Target, a DUF4254 domain-containing protein from Actinomycetes: MTSMNVPMIALQDDQLGEIDGGDTPSVVLGIPCSTAVTRACVLASNGAHTHPVLAAVASLAGQHQLRAEAHRSACDPFADDRLVAAATRLVNAADAACTVLVDRINIWAAIAITDTRTAVVHTETFGQLVSRLVAAWTQWHLLDIATALAGKTQVREALHRVSELSIGYDDLVADLHNGRRRLPRVGFMTGPVVAA

Starting design, an 85-residue minibinder: SNEEISELKRELYDLQDEILDLLQNGAGNPASPKKVKKYRSMLIIIVELLVRLRRLEKSDDEEDIEKELEKIRKELKDIKKALRS

Structure prediction before any mutation:
């Protein structure tokens, strides 16, 4: 069985098998649903995504995981200064990579999602919302539940956060389709030194 | 119906708590990597089912609601069966 080398399309995931018995997670009208996003976090190691948002999600999940690992190392009170400095550079690199990925999702959204002029503007960019969902999934994913180091309350709260962000994401997607909301403009930085 | 959706939510939260109890209080030893992977998959699928139930609360398509509820019940039953194995 060579399932590890078989690319899985985000709409079909044999690794989740018989439990995934309903509709495939789908990209309806070009916007992935929350389940497609969270499943793309699981498929990060497989890397075969055709949808630009889901490819970015897979990369975001990897970067959030690298950031969390590096941050833990940078905060180790017993690490020497050289190790702390190296870990801090890894945190900064992951943050920069996440910014690039969020910008790519925002560019996709600006092109792919039609604005309704009279719709209420949502407060955060689409890429920011996706990144928050991926970060919440990553925080849950990284909890050490095998040794009970993460308490039951901590795990329940992490799962709840994924659920609430998934619900909010799907509510926004529905409102974008129905013209009830529109996304904020993805602006360039407007600070006093941006043009330098 | 809303009553049926509320009952399924309760069942999903109860199942979530059952899985968490098994991880923390089973056998007294850390769960094997294979069992941890299985339980992680079950927990995130429960979240997915809760999200699907939320969408049904907002739907007015009674035929789609009934069809989707049947699918969710089957998936819930499959998780319970897998938990026993």
């Amino acid at each position: 069985m060579t399932s590890m080398n078989v690319p899985m399309i985000a709409l079909q995931d044999d690794q989740l098998g018989e439990i995934d018995g309903g509709d495939t997670p789908s990209v309806v009208l070009g916007i992935p649903c929350s389940t497609a996003v969270t499943r793309a976090c699981v498929l990060a190691s497989n890397g075969a995504h055709t949808h630009p948002v889901l490819a970015a999600v897979a990369s975001l999940a990897g970067q959030h995981q690298l950031r969390a690992e590096a941050h833990r190392s940078a905060c180790d009170p017993f690490a020497d200064d050289r190790l702390v400095a190296a870990a801090t550079r890894l945190v900064n690199a992951a943050d920069a990579a996440c910014t690039v990925l969020v910008d790519r999702i925002n560019i996709w959204a600006a092109i792919a999602i039609t604005d309704t002029r009279t719709a209420v503007v949502h407060t955060e960019t689409f890429g920011q919302l996706v990144s928050r969902l991926v970060a919440a999934w990553t925080q849950w994913h990284l909890l050490d539940i095998a040794t009970a180091l993460a308490g039951k309350t901590q795990v329940r709260e992490a799962l709840h956060r994924v659920s609430e962000l998934s619900i909010g994401y799907d509510d926004l997607v529905a409102d974008l389709h129905n013209g009830r909301r529109r996304l904020p403009r993805v602006g360039f930085m407007t600070g006093p030194v941006v043009a330098a | 119906s809303n009553e049926e959706i509320s009952e399924l939510k309760r069942e999903l939260y109860d199942l979530q708590d059952e899985i968490l109890d098994l991880l923390q209080n089973g056998a007294g030893n850390p769960a094997s990597p294979k069992k941890v992977k299985k339980y992680r998959s079950m927990l995130i699928i429960i979240v997915e089912l809760l999200v699907r139930l939320r969408r049904l609360e907002k739907s007015d398509d009674e035929e789609d609601i009934e069809k989707e509820l049947e699918k969710i019940r089957k998936e819930l039953k499959d998780i319970k069966k897998a938990l026993r194995s």

The site was largely helical. On the target, Trp140, Ile145, Val155, Leu159, Val162 and Ile167 formed a nonpolar surface bordered by the charges of Arg39, Lys152, Arg156 and Asp171, and a loop around Leu143 and Ala150 offered backbone groups for hydrogen bonding. The binder met this surface mainly with its first two helices. All structures and binding effects described here were computed, not measured. Each step was compared with the baseline, the best design up to that point.

Step 1 made the binder changes Gln24Met and Lys71Glu. Gln24, in helix 1, had hydrogen-bonded to the backbone of target Ala150 and rested against Lys152, while Lys71, in helix 3, had no stable contact. The variant ranked lower and was dropped. Met24 lay against target Ile145, Gly151 and Lys152, but the pose moved and binder Val36 and Arg40 left target Ile145. Nonpolar contact may not have repaid these losses and the missing hydrogen bond.

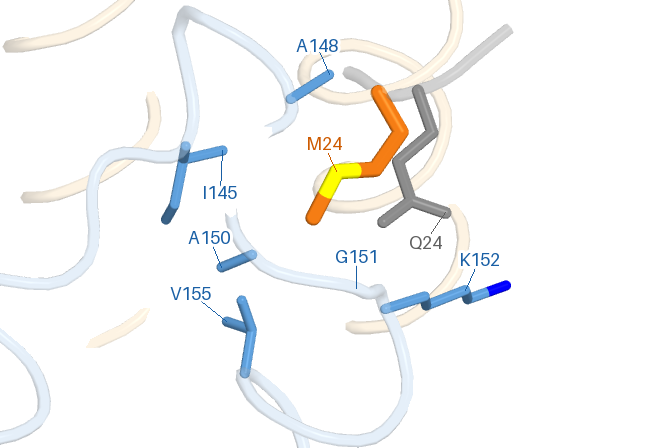
Gln24Met near target Ile145, Ala150, Gly151 and Lys152, with the old side chain gray, the new one orange and target residues blue. Here and below, any dashes link polar atoms that lie close in one sampled model; the text goes by what most predictions agree on, which may be fewer bonds.

Step 2 paired Gln24Glu with Leu50His, replacing the same hydrogen-bonding glutamine and a helix 2 leucine that grazed target Ser163. By the model, this design was far less likely to bind, and it was discarded. Glu24 only brushed target Lys152, and His50 remained marginal. A carboxylate cannot donate a hydrogen bond as an amide can, which may have contributed.

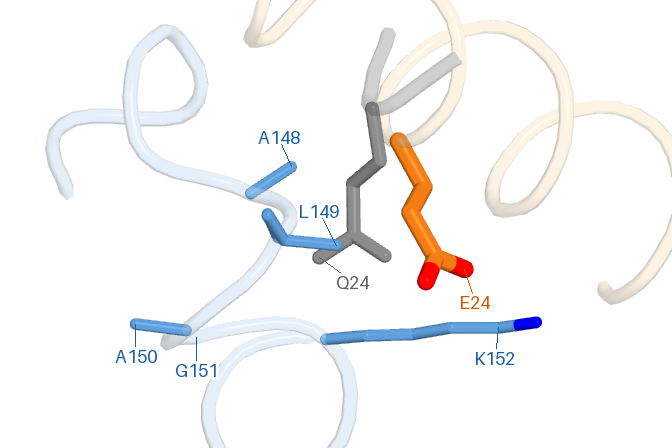
Gln24Glu near target Ala150, Gly151 and Lys152.

Step 3 introduced Asp17Trp and Val36Phe. Asp17, in helix 1, had formed a salt bridge with target Arg156, and Val36, in helix 2, had touched target Ile145 and Ala146. The result ranked far below the baseline and was not kept. Trp17 lay across target Lys152, Thr153 and Arg156, Phe36 reached only Ala146, and binder Arg40 lost its contacts with target Leu143 and Ile145. The bulky rings probably cost both a charge pair and a close fit to the loop.

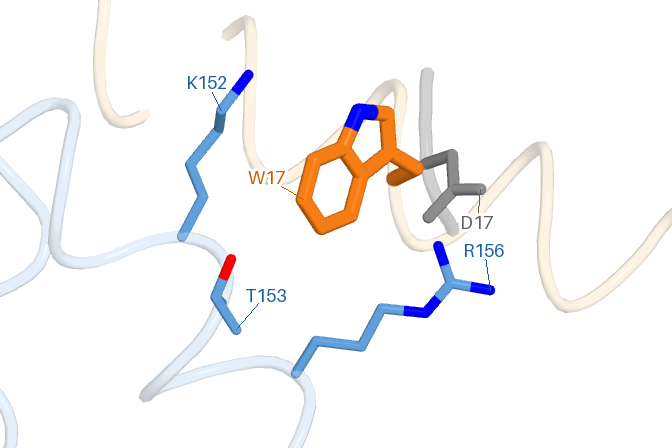
Asp17Trp beside target Lys152, Thr153 and Arg156.

Step 4 made two changes in helix 2, Arg40Lys and Ile44Met. Arg40 had hydrogen-bonded to the backbone of target Trp140, His141 and Leu143 and contacted Trp140 and Ile145; Ile44 had only skimmed target Trp137, Trp140 and Val162. The variant ranked higher and became the baseline. Lys40 kept the bond to target His141, and Met44 settled against target Thr38, Trp137 and Trp140. The longer, flexible methionine plausibly filled space that isoleucine could not, although neither change was tested alone.

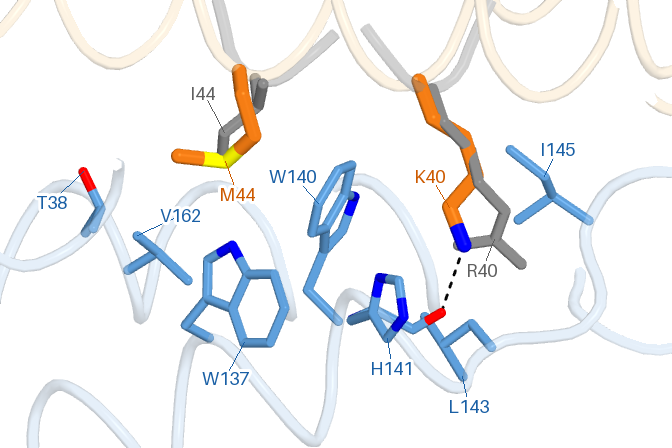
Arg40Lys and Ile44Met with target Thr38, Trp137, Trp140, His141 and Ile145.

Step 5 combined Gln24Leu with Ser41Ala. Gln24 still bonded to target Ala150, whereas Ser41, in helix 2, had no lasting contact. Binding became less likely by the model, so the baseline stood. Leu24 touched only target Lys152, perhaps too little in this pose to replace the hydrogen bond, and binder Val36 slipped off target Ala146.

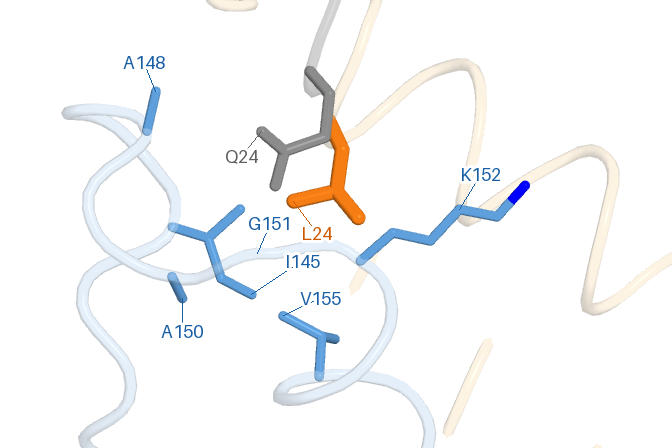
Gln24Leu near target Ala150 and Lys152.

Step 6 tested Gln16Glu in helix 1 and Leu43Gly in helix 2, where both old residues had rested on target Leu159. The ranking was essentially unchanged, and neither was adopted. Glu16 added a salt bridge to target Arg156 and a hydrogen bond to His160. Gly43 made little contact, but binder Leu20 and Leu23 now reached target Trp140. Losses at target Ile145, Ala146 and Ala150 may have offset these gains.

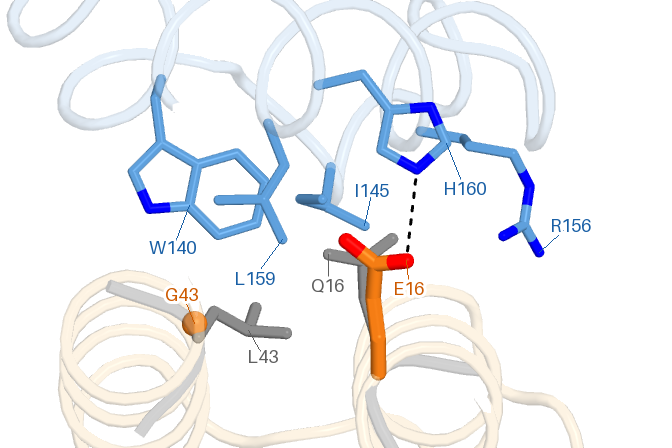
Gln16Glu and Leu43Gly with target Trp140, Arg156, Leu159 and His160.

In step 7, Ala27Val and Met42Ala altered a loop residue and a helix 2 residue, neither in steady contact with the target. The design ranked about level with the baseline, which was retained. The new side chains also stayed clear, the likely reason they mattered little.

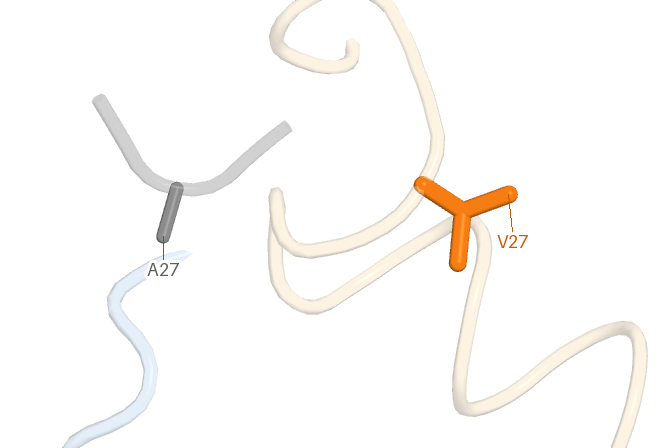
Ala27Val, with the old binder laid onto the new pose and no target residue near enough to draw.

Step 8 joined Gln24Leu to Leu50Tyr, replacing the partner of target Ala150 and a leucine that now had no stable contact. The model found binding about equally likely, and the pair was set aside. Leu24 met target Ile145 and Lys152, Tyr50 met Ser163, and binder Asp17 and Arg54 gained salt bridges to target Lys152 and Glu164, respectively. These may have balanced the lost hydrogen bond and lost contacts at target Ala146 and Leu159.

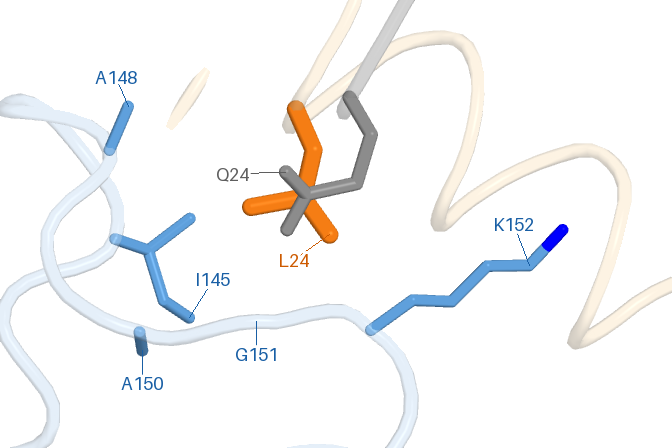
Gln24Leu near target Ile145, Ala150 and Lys152.

Step 9 made Leu20Ser and Lys71Ala. Leu20, in helix 1, had lain against target Lys152 and Val155, and Lys71 was off the interface. No clear change in rank followed, and the baseline remained. Ser20 made only glancing contacts, but binder Gln16 and Asp17 gained hydrogen bonds to target Ser163 and His160, respectively, possibly compensating.

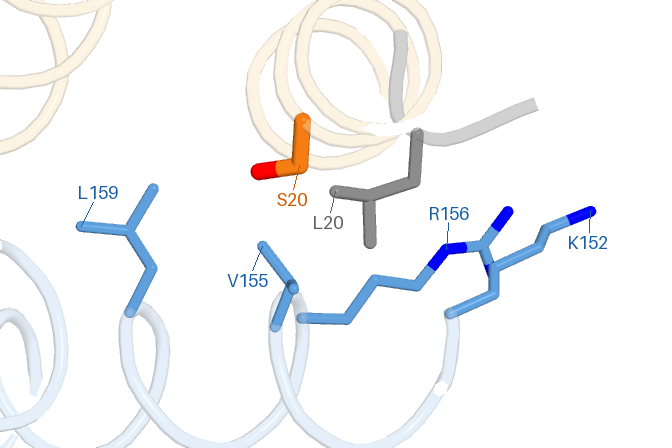
Leu20Ser facing target Lys152, Val155, Arg156 and Leu159.

Step 10 put Gln24Leu, at the contact with target Ala150 and Lys152, together with Lys71Glu, away from the interface. This variant ranked lower and was rejected. Leu24 reached target Ile145, Lys152 and Val155, but the hydrogen bond went, and binder Val36 and Val47 lost target Ala146 and Leu159, respectively. Those losses may have dominated; the contacts did not reveal any role for Glu71.

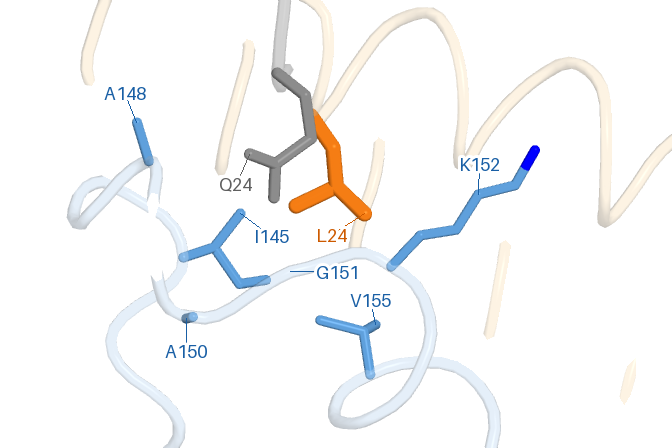
Gln24Leu among target Ile145, Ala150, Lys152 and Val155.

Step 11 coupled Gln24Leu with Lys58Ile. Gln24 had bonded to target Ala150, and Lys58, in helix 2, had formed a salt bridge with target Asp171. The design was less likely to bind, by the model, and went no further. Leu24 touched target Lys152 and Val155, while Ile58 made no steady contact. Removing a polar link at each end of the interface was the probable cost.

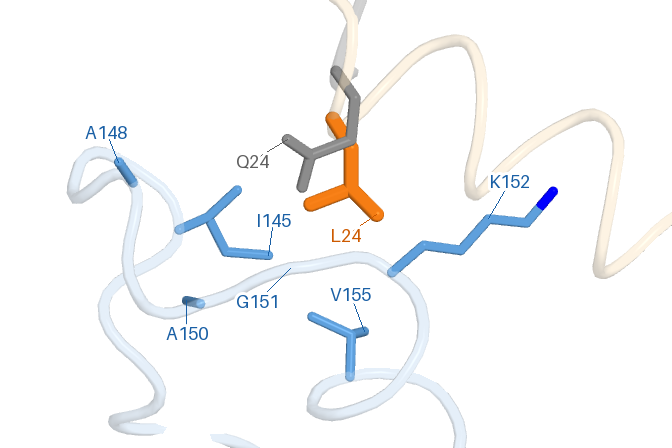
Gln24Leu beside target Ala150, Lys152 and Val155.

Step 12 introduced Leu20Trp and Met44Tyr. Leu20 had contacted target Lys152 and Val155, and Met44 target Thr38, Trp137 and Trp140. The pair ranked below the baseline and was dropped. Trp20 lay on target Val155 and Arg156, and Tyr44 hydrogen-bonded to Thr38 while keeping both tryptophan contacts. However, binder Asp17 and Asp21 lost their salt bridges, suggesting that the added bulk displaced helix 1.

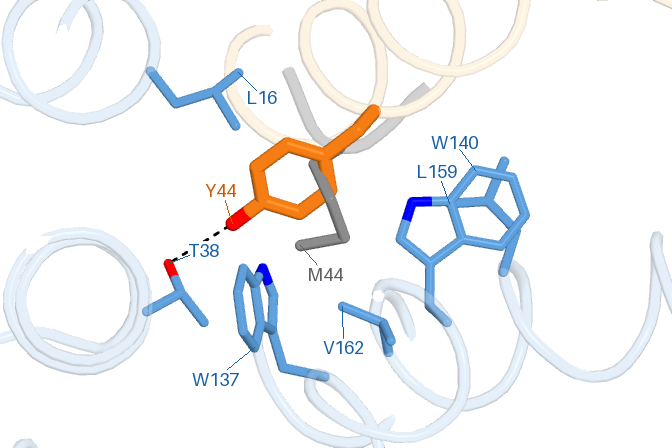
Met44Tyr with target Thr38, Trp137 and Trp140.

Step 13 made the conservative changes Lys38Arg in helix 2 and Glu75Asp in helix 3, where neither old residue had a stable contact. The rank held about steady, and the baseline was kept. Both replacements preserved charge and stayed off the target, which presumably explained the outcome.

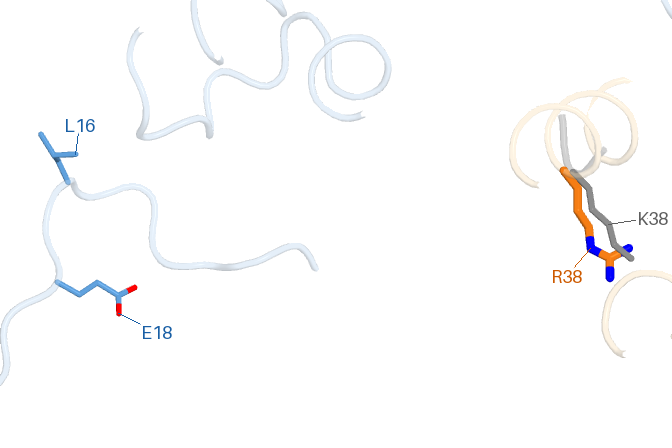
Lys38Arg near target Leu16 and Glu18.

Step 14 combined Lys40Asp with Ala82Gln. Lys40 had touched target Trp140, His141 and Ile145 and bonded to the His141 backbone; Ala82, in helix 3, had no steady contact. The model judged binding less likely, and both changes were discarded. Asp40 retained only target Trp140, and Gln82 gained nothing. Aspartate was probably too short, and unable to donate the hydrogen bond that lysine or arginine supplied.

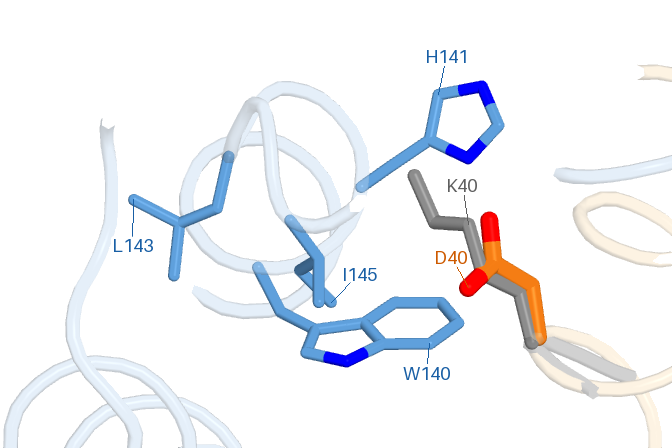
Lys40Asp near target Trp140, His141, Leu143 and Ile145.

Step 15 paired Lys38Arg with Glu75Met, again at positions without lasting contacts. The variant ranked much as the baseline did and was not carried forward. Met75 reached target Ile19, but this peripheral contact apparently added little.

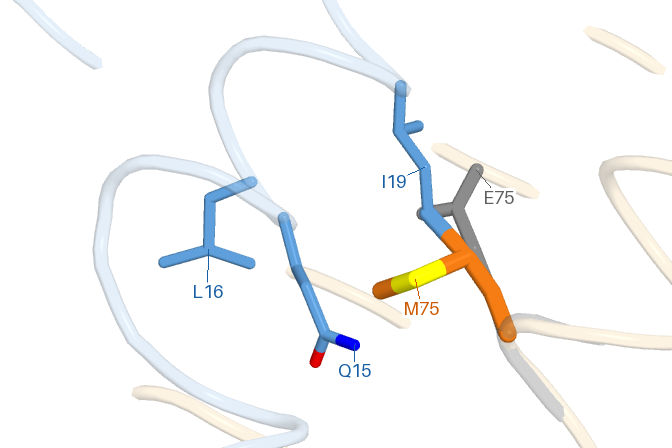
Glu75Met near target Gln15, Leu16 and Ile19, with the old binder laid onto the new pose.

Step 16 brought together Gln24Leu and Leu43Gly. Gln24 had bonded to target Ala150 and touched Lys152, and Leu43 had rested on target Leu159. This design ranked higher and became the baseline. Leu24 contacted target Lys152 and Val155, and Gly43 only grazed Trp140 and Leu159. In the shifted pose, binder Leu20 gained target Trp140 and Arg156, and binder Gln16 hydrogen-bonded to target Ser163, though contacts with target Ile145 and Ala146 were lost. Removing the side chain at 43 may have let helix 1 settle onto Trp140, as in step 6, in a position that suited Leu24. Neither change had improved the ranking with other partners, so the benefit seemed to depend on the combination.

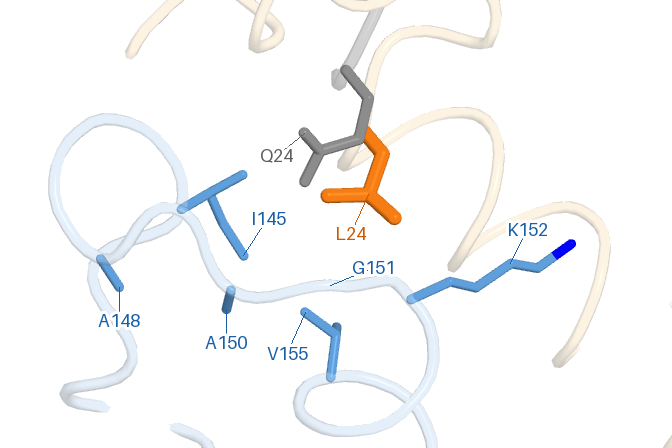
Gln24Leu near target Ile145, Ala150, Lys152 and Val155.

The best design overall carried Gln24Leu, Arg40Lys, Leu43Gly and Ile44Met. It ranked above the start, and its interface was predicted with confidence.

Final design: SNEEISELKRELYDLQDEILDLLLNGAGNPASPKKVKKYKSMGMIIVELLVRLRRLEKSDDEEDIEKELEKIRKELKDIKKALRS

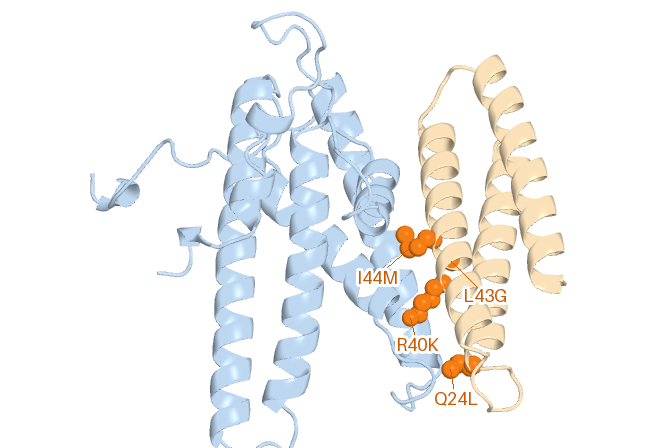
The final complex, with the target pale blue, the binder pale orange and side chains that differ from the start as orange spheres.

Taken together, the predictions favored a nonpolar core ringed by complementary charges. Flexible Met44 covered target Trp137 and Trp140, with binder Leu20, Leu23, Val47 and Val51 extending the core over target Trp140, Val155, Leu159, Val162 and Ile167, although serine was tolerated at 20. Position 40 suited a long, positive hydrogen-bond donor directed at the target backbone around His141. At the rim, the favored design kept acidic binder residues at 17, 21 and 48, facing target Arg156, Lys152 and Arg39, and basic ones at 54 and 58, facing target Asp171. Position 24 was best left as glutamine unless leucine came with glycine at 43. Judging from paired changes, the features to avoid were aromatic bulk at 17 and 36 or at 20 and 44, acids at 24 or 40, and the loss of rim salt bridges.